# Nanobody swaps against GntX

The target is the DNA utilization protein GntX from Urinicoccus, or possibly one domain of it.

Target sequence: MNFLEIFQDHTCYLCREKEGAIPYLCPQCWDRLDFQPGHRQKNGRAIYTGFSYTGSLRKILTDYKFESKTYLAKTLAHLFIQVLGSMDLSQDLDGFVVVPSARQTLKKRGFDPMDLIGMEIHRLSGLSYYRGKLEKIKNTPLQLGLSAKEREVNLVQAFRAKDLEGKNILLLDDILTTGSTLYQASLALEEAGVNQVYPVSLSA

Starting nanobody, numbered sequentially along the chain: EVQLQASGGGLVQAGGSLRLSCAASRSLDSMFVMGWYRQAPGKQRELVASILGLGIRYYPDSVKGRFAISRDNAENTVYLQMNSLKPEDTAVYYCNTENIRGEDFWGQGTQVTVSS

A model of the two together, with the target as the first chain:
């Protein structure tokens, strides 16, 4: 760790006025995030959700992913822990995977946003992070000129999983829109022999 | 500030059971991650159980099926039930919590000794 990182300003990321607690949000800005735990249905599957994707959380996610503010992975991991803590599962978990970025996005961005968050979740919770065991493979040639419905079909078989047979796992992603990504990733995990998949999105 | 008090350690024969308790001085409602760790002489501290919020529980393979973590919010206490104990489980056991703001708190350790 270099010396400058030790002396970085801990001002709240959102308001920029108050001392931010770890992880970079003051209590007031943290409390303003719209935490609405619940679930949505996608093709008969429950997908757990935590925060509304509005306002301040949208800013955090946008800055993290598109302004390369990778230190916000700690902030997002703590928010994920809040979502996970709201879930009442009767079954012990073996660990988790995250929805991976496409290879093209990784090359442009230089990091995988969910991978960084996943590593922080592991540090905070001790849950095993099955890093690299769920991959996004390249799409089929069904693309350009396709309708929104046809683009949704392009996610079919977009994921492949390995070395997870018999496990009970969380599947984590940051933003739920249609649920197609989490649904297709869940199918890939089940096809690979995972016993139970619990798909979770930080925000919706 | 939270004070954690771990208790329930002792000497037990292999195959036996012990139940550790970790009493908190304040409500556990703001504590998102509760954990039990152990450290044997000459080894690094390792997680043996964690519980997130309402009931997501995790165990490493070395204790899975033998250890069970639970929390009792009315008593502000986290428990570790340890069954089928092995000499390799001999260690000082510590409880830990981290609140939503990332502050972590550690209890004093309690010795568990498993004789063969």
């Amino acid at each position: 760790m270099n010396f400058l990182e030790i002396f970085q300003d801990h001002t709240c990321y959102l308001c920029r006025e108050k001392e931010g607690a770890i992880p970079y949000l003051c209590p007031q800005c943290w409390d303003r995030l719209d935490f609405q735990p619940g679930h949505r249905q996608k093709n008969g599957r429950a997908i757990y959700t935590g925060f509304s994707y509005t306002g301040s959380l949208r800013k955090i996610l946008t800055d993290y992913k598109f302004e390369s503010k990778t230190y916000l992975a700690k902030t997002l991991a703590h928010l994920f822990i809040q979502v996970l803590g709201s879930m009442d599962l009767s079954q012990d978990l073996d660990g988790f995977v995250v929805v991976p970025s496409a290879r093209q996005t990784l090359k442009k961005r230089g990091f995988d946003p969910m991978d960084l968050i996943g590593m922080e979740i592991h540090r905070l919770s001790g849950l095993s992070y099955y890093r690299g065991k769920l991959e996004k493979i390249k799409n089929t040639p069904l693309q350009l000129g396709l309708s929104a419905k046809e683009r949704e079909v392009n996610l079919v078989q977009a994921f492949r999983a390995k070395d997870l047979e018999g496990k009970n796992i969380l599947l984590l992603d940051d933003i739920l829109t249609t649920g197609s990504t989490l649904y297709q990733a869940s199918l890939a995990l089940e096809e690979a022999g995972v016993n139970q998949v619990y798909p979770v999105s930080l925000s919706a | 500030e939270v004070q954690l008090q771990a208790s329930g350690g002792g000497l037990v024969q292999a195959g036996g059971s012990l139940r550790l308790s970790c009493a908190a001085s304040r409500s556990l409602d703001s504590m998102f991650v509760m954990g039990w760790y152990r450290q044997a002489p000459g080894k690094q501290r390792e997680l043996v159980a964690s519980i997130l919020g309402l009931g997501i529980r995790y165990y490493p393979d070395s204790v899975k099926g033998r250890f069970a973590i639970s929390r009792d919010n009315a008593e502000n206490t986290v428990y570790l039930q340890m069954n089928s104990l092995k000499p390799e489980d001999t260690a000082v056991y510590y409880c830990n919590t981290e609140n939503i703001r990332g502050e972590d708190f550690w209890g004093q350790g309690t010795q568990v000794t498993v004789s063969s």

All structures and effects on binding described here are computed predictions rather than measurements.

## What does G55V + R57H + Y59N do?

This mutant is expected to reduce affinity sharply, so the starting nanobody remains the parent, the best design so far. In the parent's CDR2, G55 grazes target M87 and L89, and Y59 rests on target D92. Binder R57 forms a salt bridge with that aspartate and a backbone hydrogen bond with target L93. The mutant cannot be placed reliably, and no single swap can be blamed.

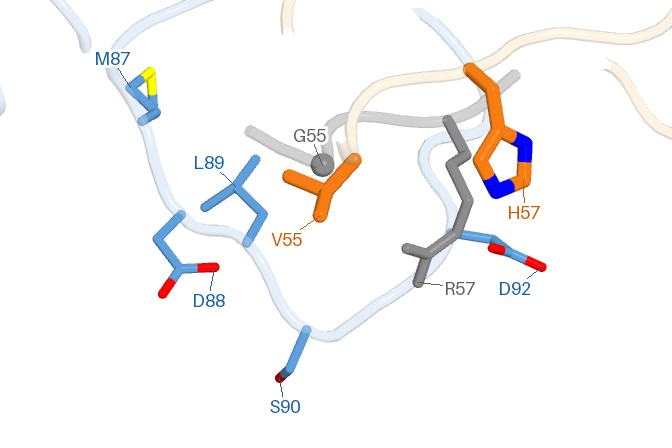
R57H and G55V near target M87, L89 and D92, with old side chains gray, new ones orange and target residues blue. Dashes in these pictures mark polar contacts in a single prediction; some don't hold up in repeat predictions, and the text doesn't count them.

## How does G55T fare alone?

It is expected to reduce affinity. Unlike glycine, threonine hydrogen-bonds to the target's loop backbone at M87 and L89 and leans on D88. However, binder L54 loses its backbone bond to target G85, and CDR3 loses contact with target Q82 and P27. The local gains may come at the expense of the surrounding fit.

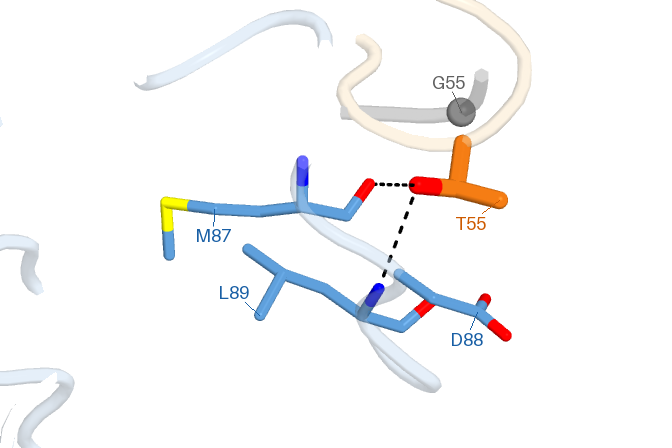
G55T beside target M87, D88 and L89.

## What follows from L54Y + Y58F + I100M?

Reduced affinity is expected. In CDR2, Y54 keeps the backbone bond to target G85 but gives up leucine's packing against S86 and D88. Binder F58 still covers target D94, G126 and L127, but lacks the hydroxyl to bond with S128. In CDR3, M100 keeps target W30 and loses Q82. Any of these losses could contribute.

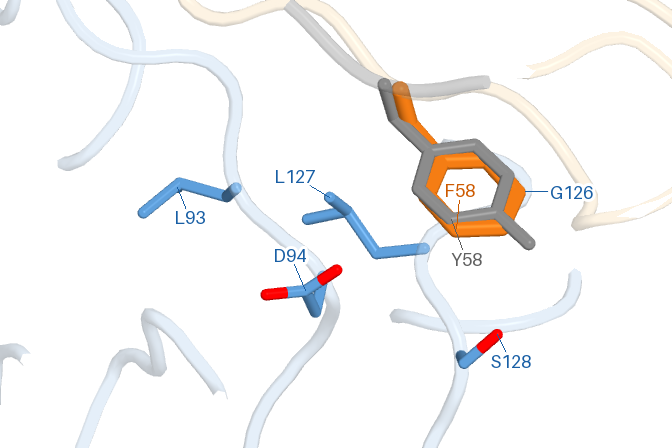
Y58F among target D94, G126, L127 and S128.

## What about G53T + R57I?

The pair is expected to reduce affinity greatly, and no dependable pose emerges. Threonine adds bulk where CDR2's G53 only brushes target G85. Isoleucine at binder position 57 has no charge to pair with target D92, a plausible cause of the drop.

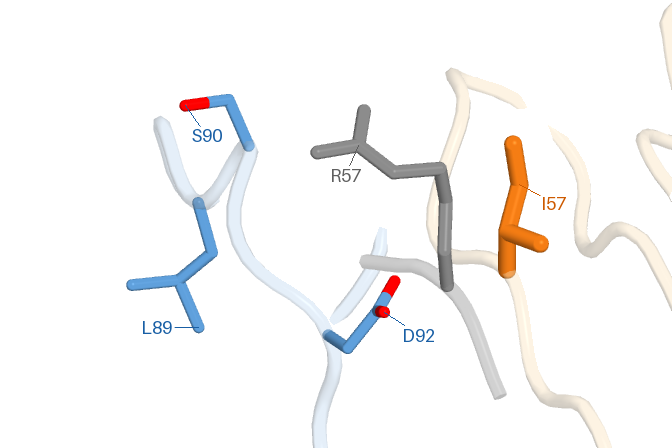
R57I near target L89, S90 and D92.

## How does G55N + Y58F compare?

These swaps are expected to reduce affinity. Binder N55 reaches further than glycine, hydrogen-bonding to target D88 and touching L89. Meanwhile binder F58 again forfeits the bond to target S128, and binder I56 loses target M87. The new contacts apparently do not compensate.

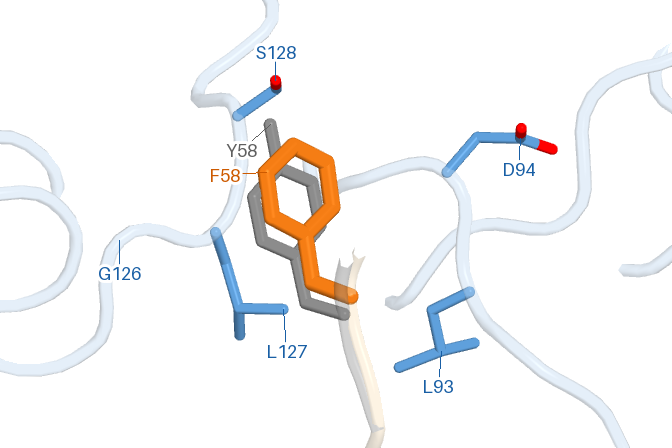
Y58F with target L93, D94, L127 and S128.

## What happens with Y58D + I100R?

A large reduction in affinity is expected, with no trustworthy pose. Aspartate replaces the binder's ring on target G126 and L127 with a negative charge that target D94 may repel. Arginine brings a positive charge to where binder I100 lies against target W30 and Q82.

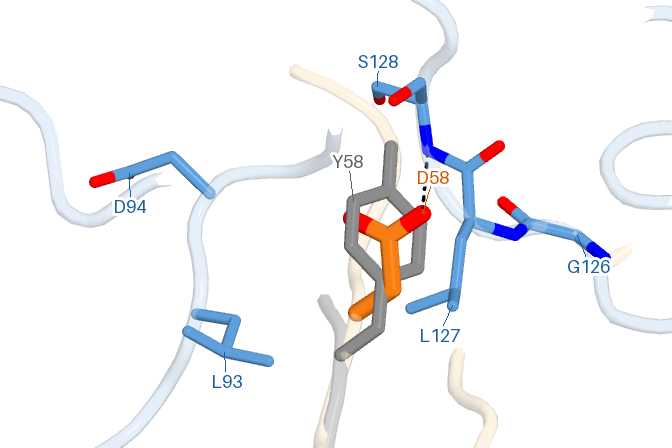
Y58D near target D94, G126, L127 and S128.

## What does L52E + Y58A do?

This mutant is expected to reduce affinity steeply, and its placement is uncertain. In the parent, CDR2's L52 sits against the target's helical residues L84 and S125, where a partly buried glutamate would probably be costly. Alanine also removes both the ring and the hydroxyl of binder Y58.

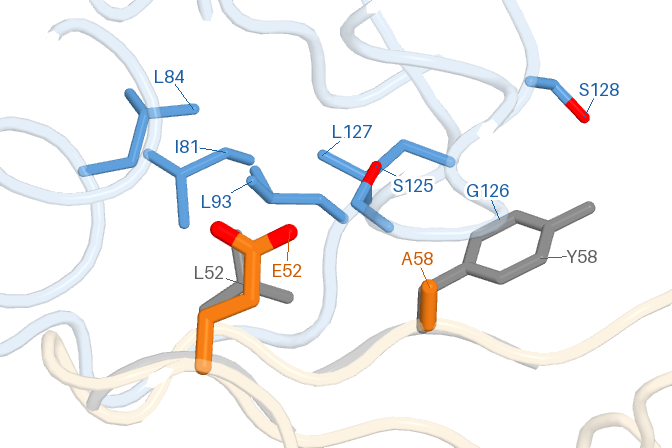
Y58A and L52E laid onto the parent's pose, near target L84, S125, L127 and S128.

## How does G53Y + I56Y + I100F fare?

Affinity is expected to be much reduced. CDR2's I56 normally nestles among target L84, M87, L89 and L93, while binder G53 lies by target G85 and binder I100 meets target W30 and Q82. Aromatic rings may crowd these sites, though there is no reliable pose to confirm it.

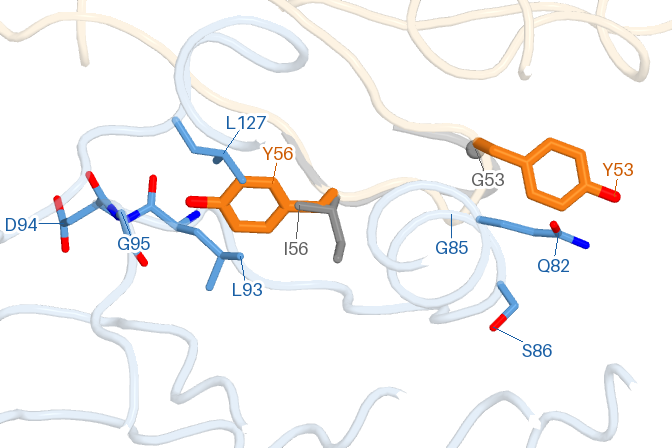
I56Y and G53Y laid onto the parent's pose, near target Q82, G85, L93 and L127.

## What about L54R + E98R + G102P?

Together they are expected to enhance affinity, and this mutant becomes the parent. Binder R54 keeps leucine's backbone bond to target G85 and its packing, while adding contact with target M87 and a salt bridge to D88. A long, positive side chain seems well matched to this acidic loop.

In CDR3, where the old residues only skim the surface, R98 rests on target L124 and P102 on target A21. Binder R98 also approaches the like-charged target R123, and binder R101 loses target P27. The credit cannot be divided among the swaps.

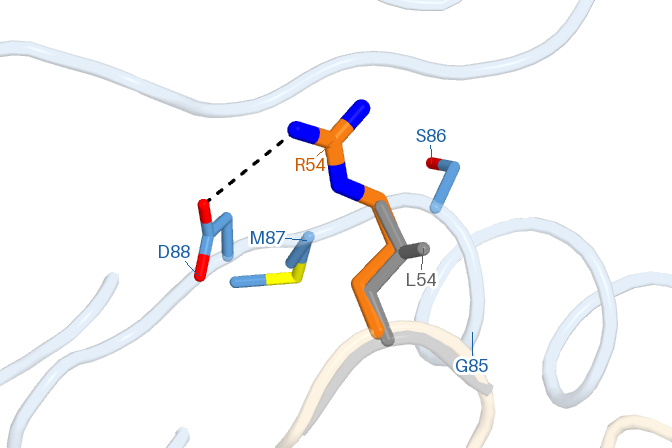
L54R beside target G85, S86, M87 and D88.

## What follows from I56F + P102N?

Against the new parent, the pair is expected to reduce affinity. Binder F56 reaches target Q91 and L170 but leaves L84. Binder N102 trades target A21 for I22 and a hydrogen bond to H78. Binder R57 loses a bond to the target's S90 backbone and binder Y59 leaves target D92, suggesting that the ring unsettles CDR2.

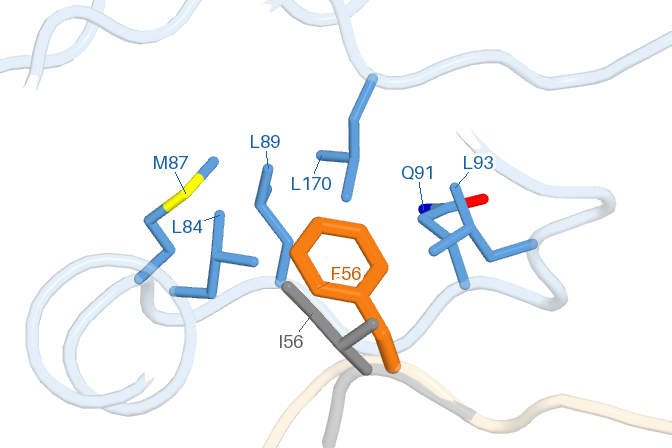
I56F among target L84, M87, L89, Q91, L93 and L170.

## How does S50F + R57K + Y59I compare?

It is expected to reduce affinity severely, and no convincing pose results. Phenylalanine cannot reproduce the hydrogen bond from CDR2's small S50 to the target's S125 backbone. Lysine keeps the charge of binder R57, but perhaps not its reach to both target S90 and D92. The ring of binder Y59 goes too.

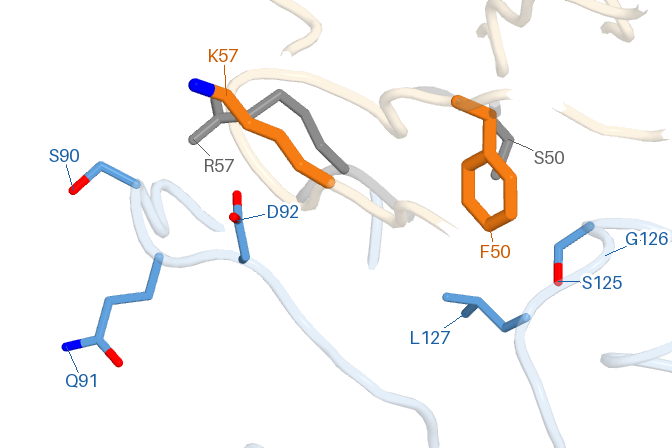
R57K and S50F near target S90, D92, S125 and G126.

## What happens with I56L + R98E + P102G?

The expected result is reduced affinity. Binder L56 holds target L84 and L93 but loses M87 and L89, so side-chain shape may matter here. The other swaps restore the starting CDR3: E98 bonds to target H78 instead of resting on L124, and G102 lets go of target A21. Removing the like charge near target R123 does not rescue this combination.

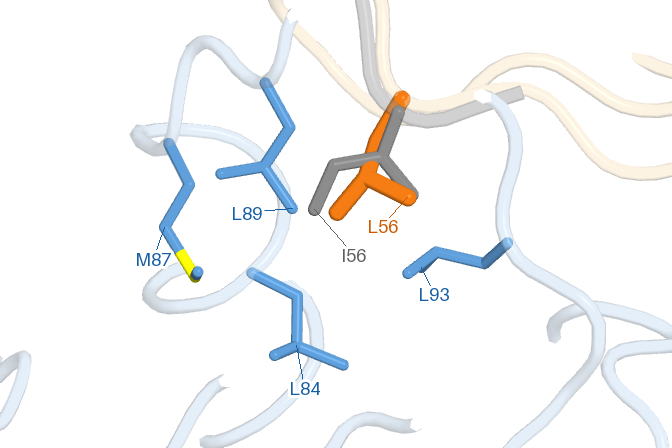
I56L among target L84, M87, L89 and L93.

## What does I56L + Y58L + Y59M do?

This set is expected to reduce affinity. Here binder L56 keeps all of isoleucine's partners, which points toward the other swaps. Binder L58 touches target L93 and L127 but abandons D94, G126 and S128, and binder M59 scarcely reaches target D92.

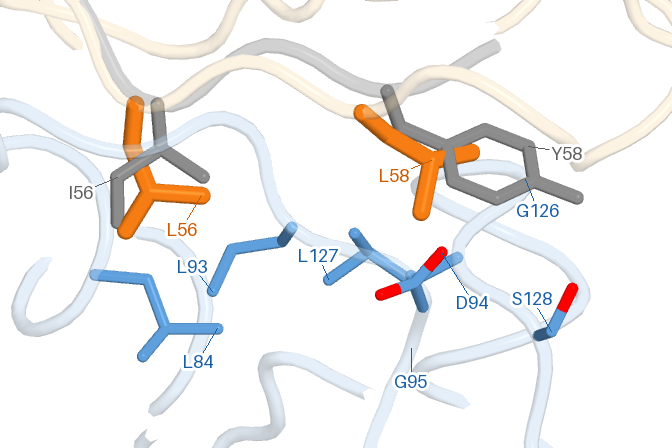
I56L and Y58L near target L84, L93, L127 and S128.

## How does F32P + R57G + R98S fare?

Greatly reduced affinity is expected. In CDR1, P32 settles on target I81, which phenylalanine only grazes, and binder S98 retains target L124. Binder G57, however, loses the salt bridge to target D92 and the bonds to S90 and L93, making it the likeliest cause.

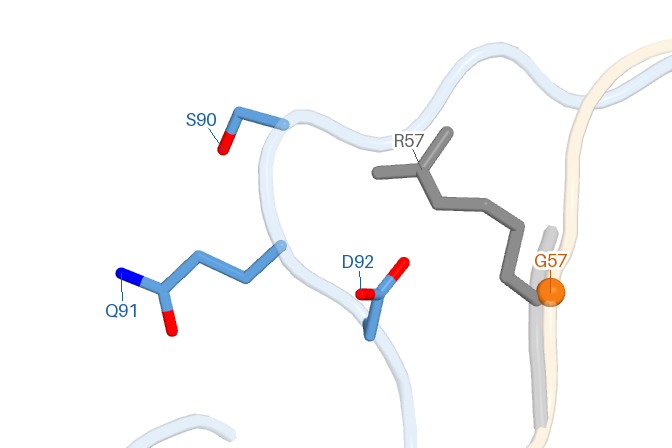
R57G beside target S90, Q91 and D92.

## What about R57E + Y59F + I100W?

These swaps are expected to reduce affinity. The pose shifts, and binder W100 lies against target I22 and W30, which isoleucine hardly reaches. Binder E57 loses arginine's bonds, plausibly repelled by target D92, and binder F59 keeps no lasting contact. Better CDR3 packing seems unable to offset a loosened CDR2.

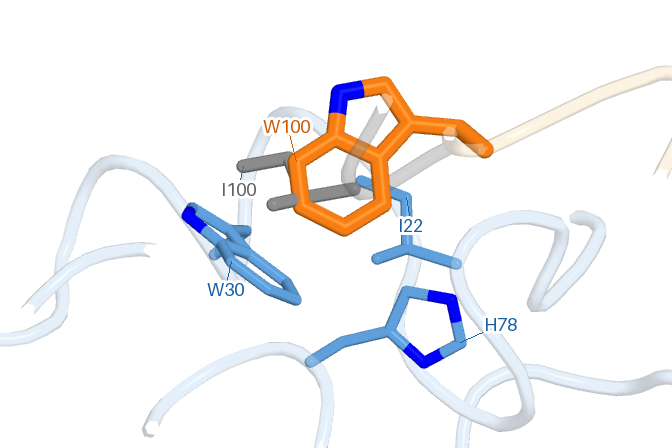
I100W near target I22, W30 and H78, with the parent laid onto the new pose.

## What follows from S50D + R57M + I100W?

The mutant is expected to reduce affinity drastically. Methionine cannot form the salt bridge to target D92, and aspartate may be a poor substitute for serine against the target's S125 backbone. Without a reliable pose, the contribution of binder W100 is unknown.

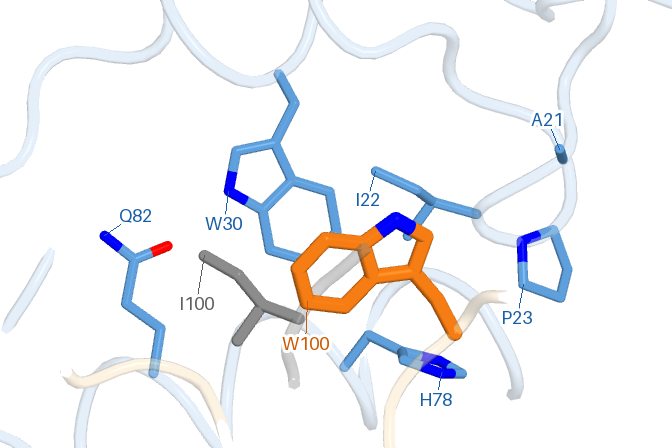
I100W laid onto the parent's pose, near target I22, W30, H78 and Q82.

## How does G55D + I100L compare?

Enhanced affinity is expected, and both swaps pass into the parent. In a shifted pose, binder D55 replaces glycine's faint contacts with a hydrogen bond to target S90 and a backbone bond to Q91. Binder R57 also pairs with that glutamine's backbone, and binder V33 meets target I81. In exchange, binder R54 leaves target G85 and S86, and binder I56 leaves target L84.

Binder L100 has no persistent contact, so closer pairing with the target loop may explain the gain, although D55 is never tested alone. Threonine and asparagine at this position, on an earlier parent, engage target residues around D88 instead.

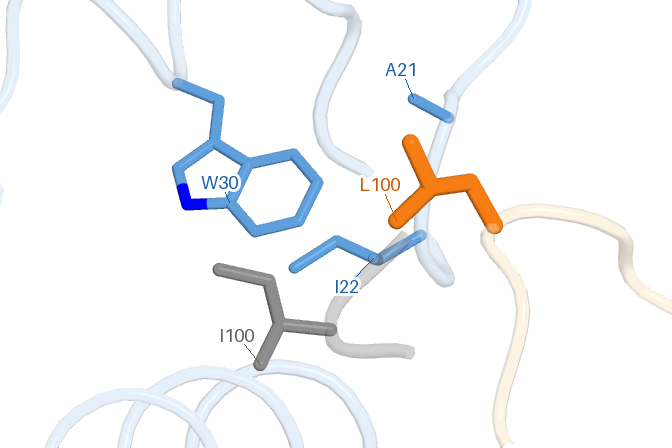
I100L near target A21, I22 and W30, with the parent laid onto the new pose.

## What happens with F32I?

This single swap is expected to enhance affinity, and it is kept. CDR1's phenylalanine rests only on target Q82, whereas isoleucine also meets I81, perhaps because its compact, branched shape suits the helix surface. In CDR3, E103 gains a salt bridge with target R123, so part of the benefit may be indirect.

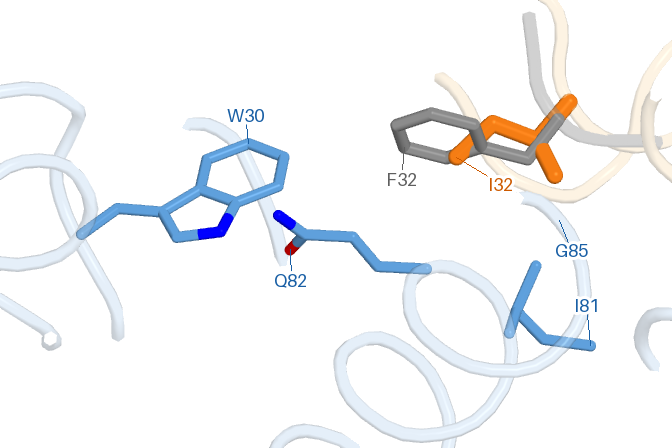
F32I near target W30, I81, Q82 and G85.

## What do F32I + L54R + G55D + E98R + I100L + G102P add up to?

The best design carries these swaps and is expected to enhance affinity greatly over the start, with a confidently predicted interface.

Final nanobody: EVQLQASGGGLVQAGGSLRLSCAASRSLDSMIVMGWYRQAPGKQRELVASILGRDIRYYPDSVKGRFAISRDNAENTVYLQMNSLKPEDTAVYYCNTRNLRPEDFWGQGTQVTVSS

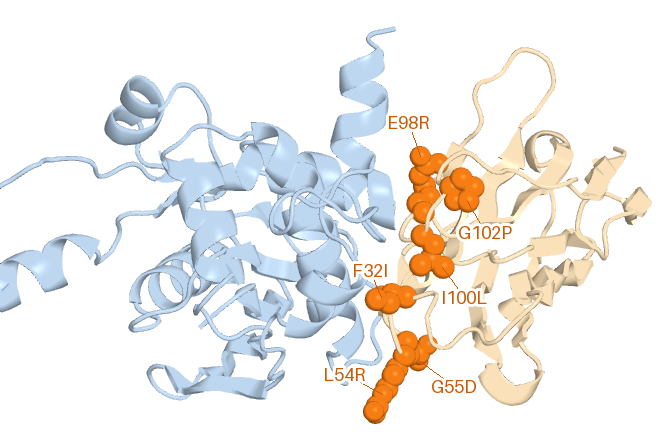
The final complex, with the target pale blue, the binder pale orange and side chains that differ from the start as orange spheres.

The predictions favor a binder whose CDR2 runs along the target's acidic loop from M87 to D94. They prefer arginine at binder positions 54 and 57, facing target D88 and D92, aspartate at 55 bonding to target S90, and isoleucine at 56 against target L89 and L93. Tyrosine at binder 58 supplies both a ring and a hydroxyl for target G126 to S128. Around this core, they favor the binder's small, polar S50 against the target's S125 backbone, and its hydrophobic L52 and I32 on the helix bearing target I81 and L84. CDR3's preferences are less clear, since its swaps never come alone.

The predictions disfavor every mutant that replaces binder I56, R57, Y58 or Y59, enlarges G53, or puts bulk or charge at S50 or charge at L52, though all such mutants carry other swaps too. They also give no reward for extra contacts that come at the cost of the salt bridge between binder R57 and target D92.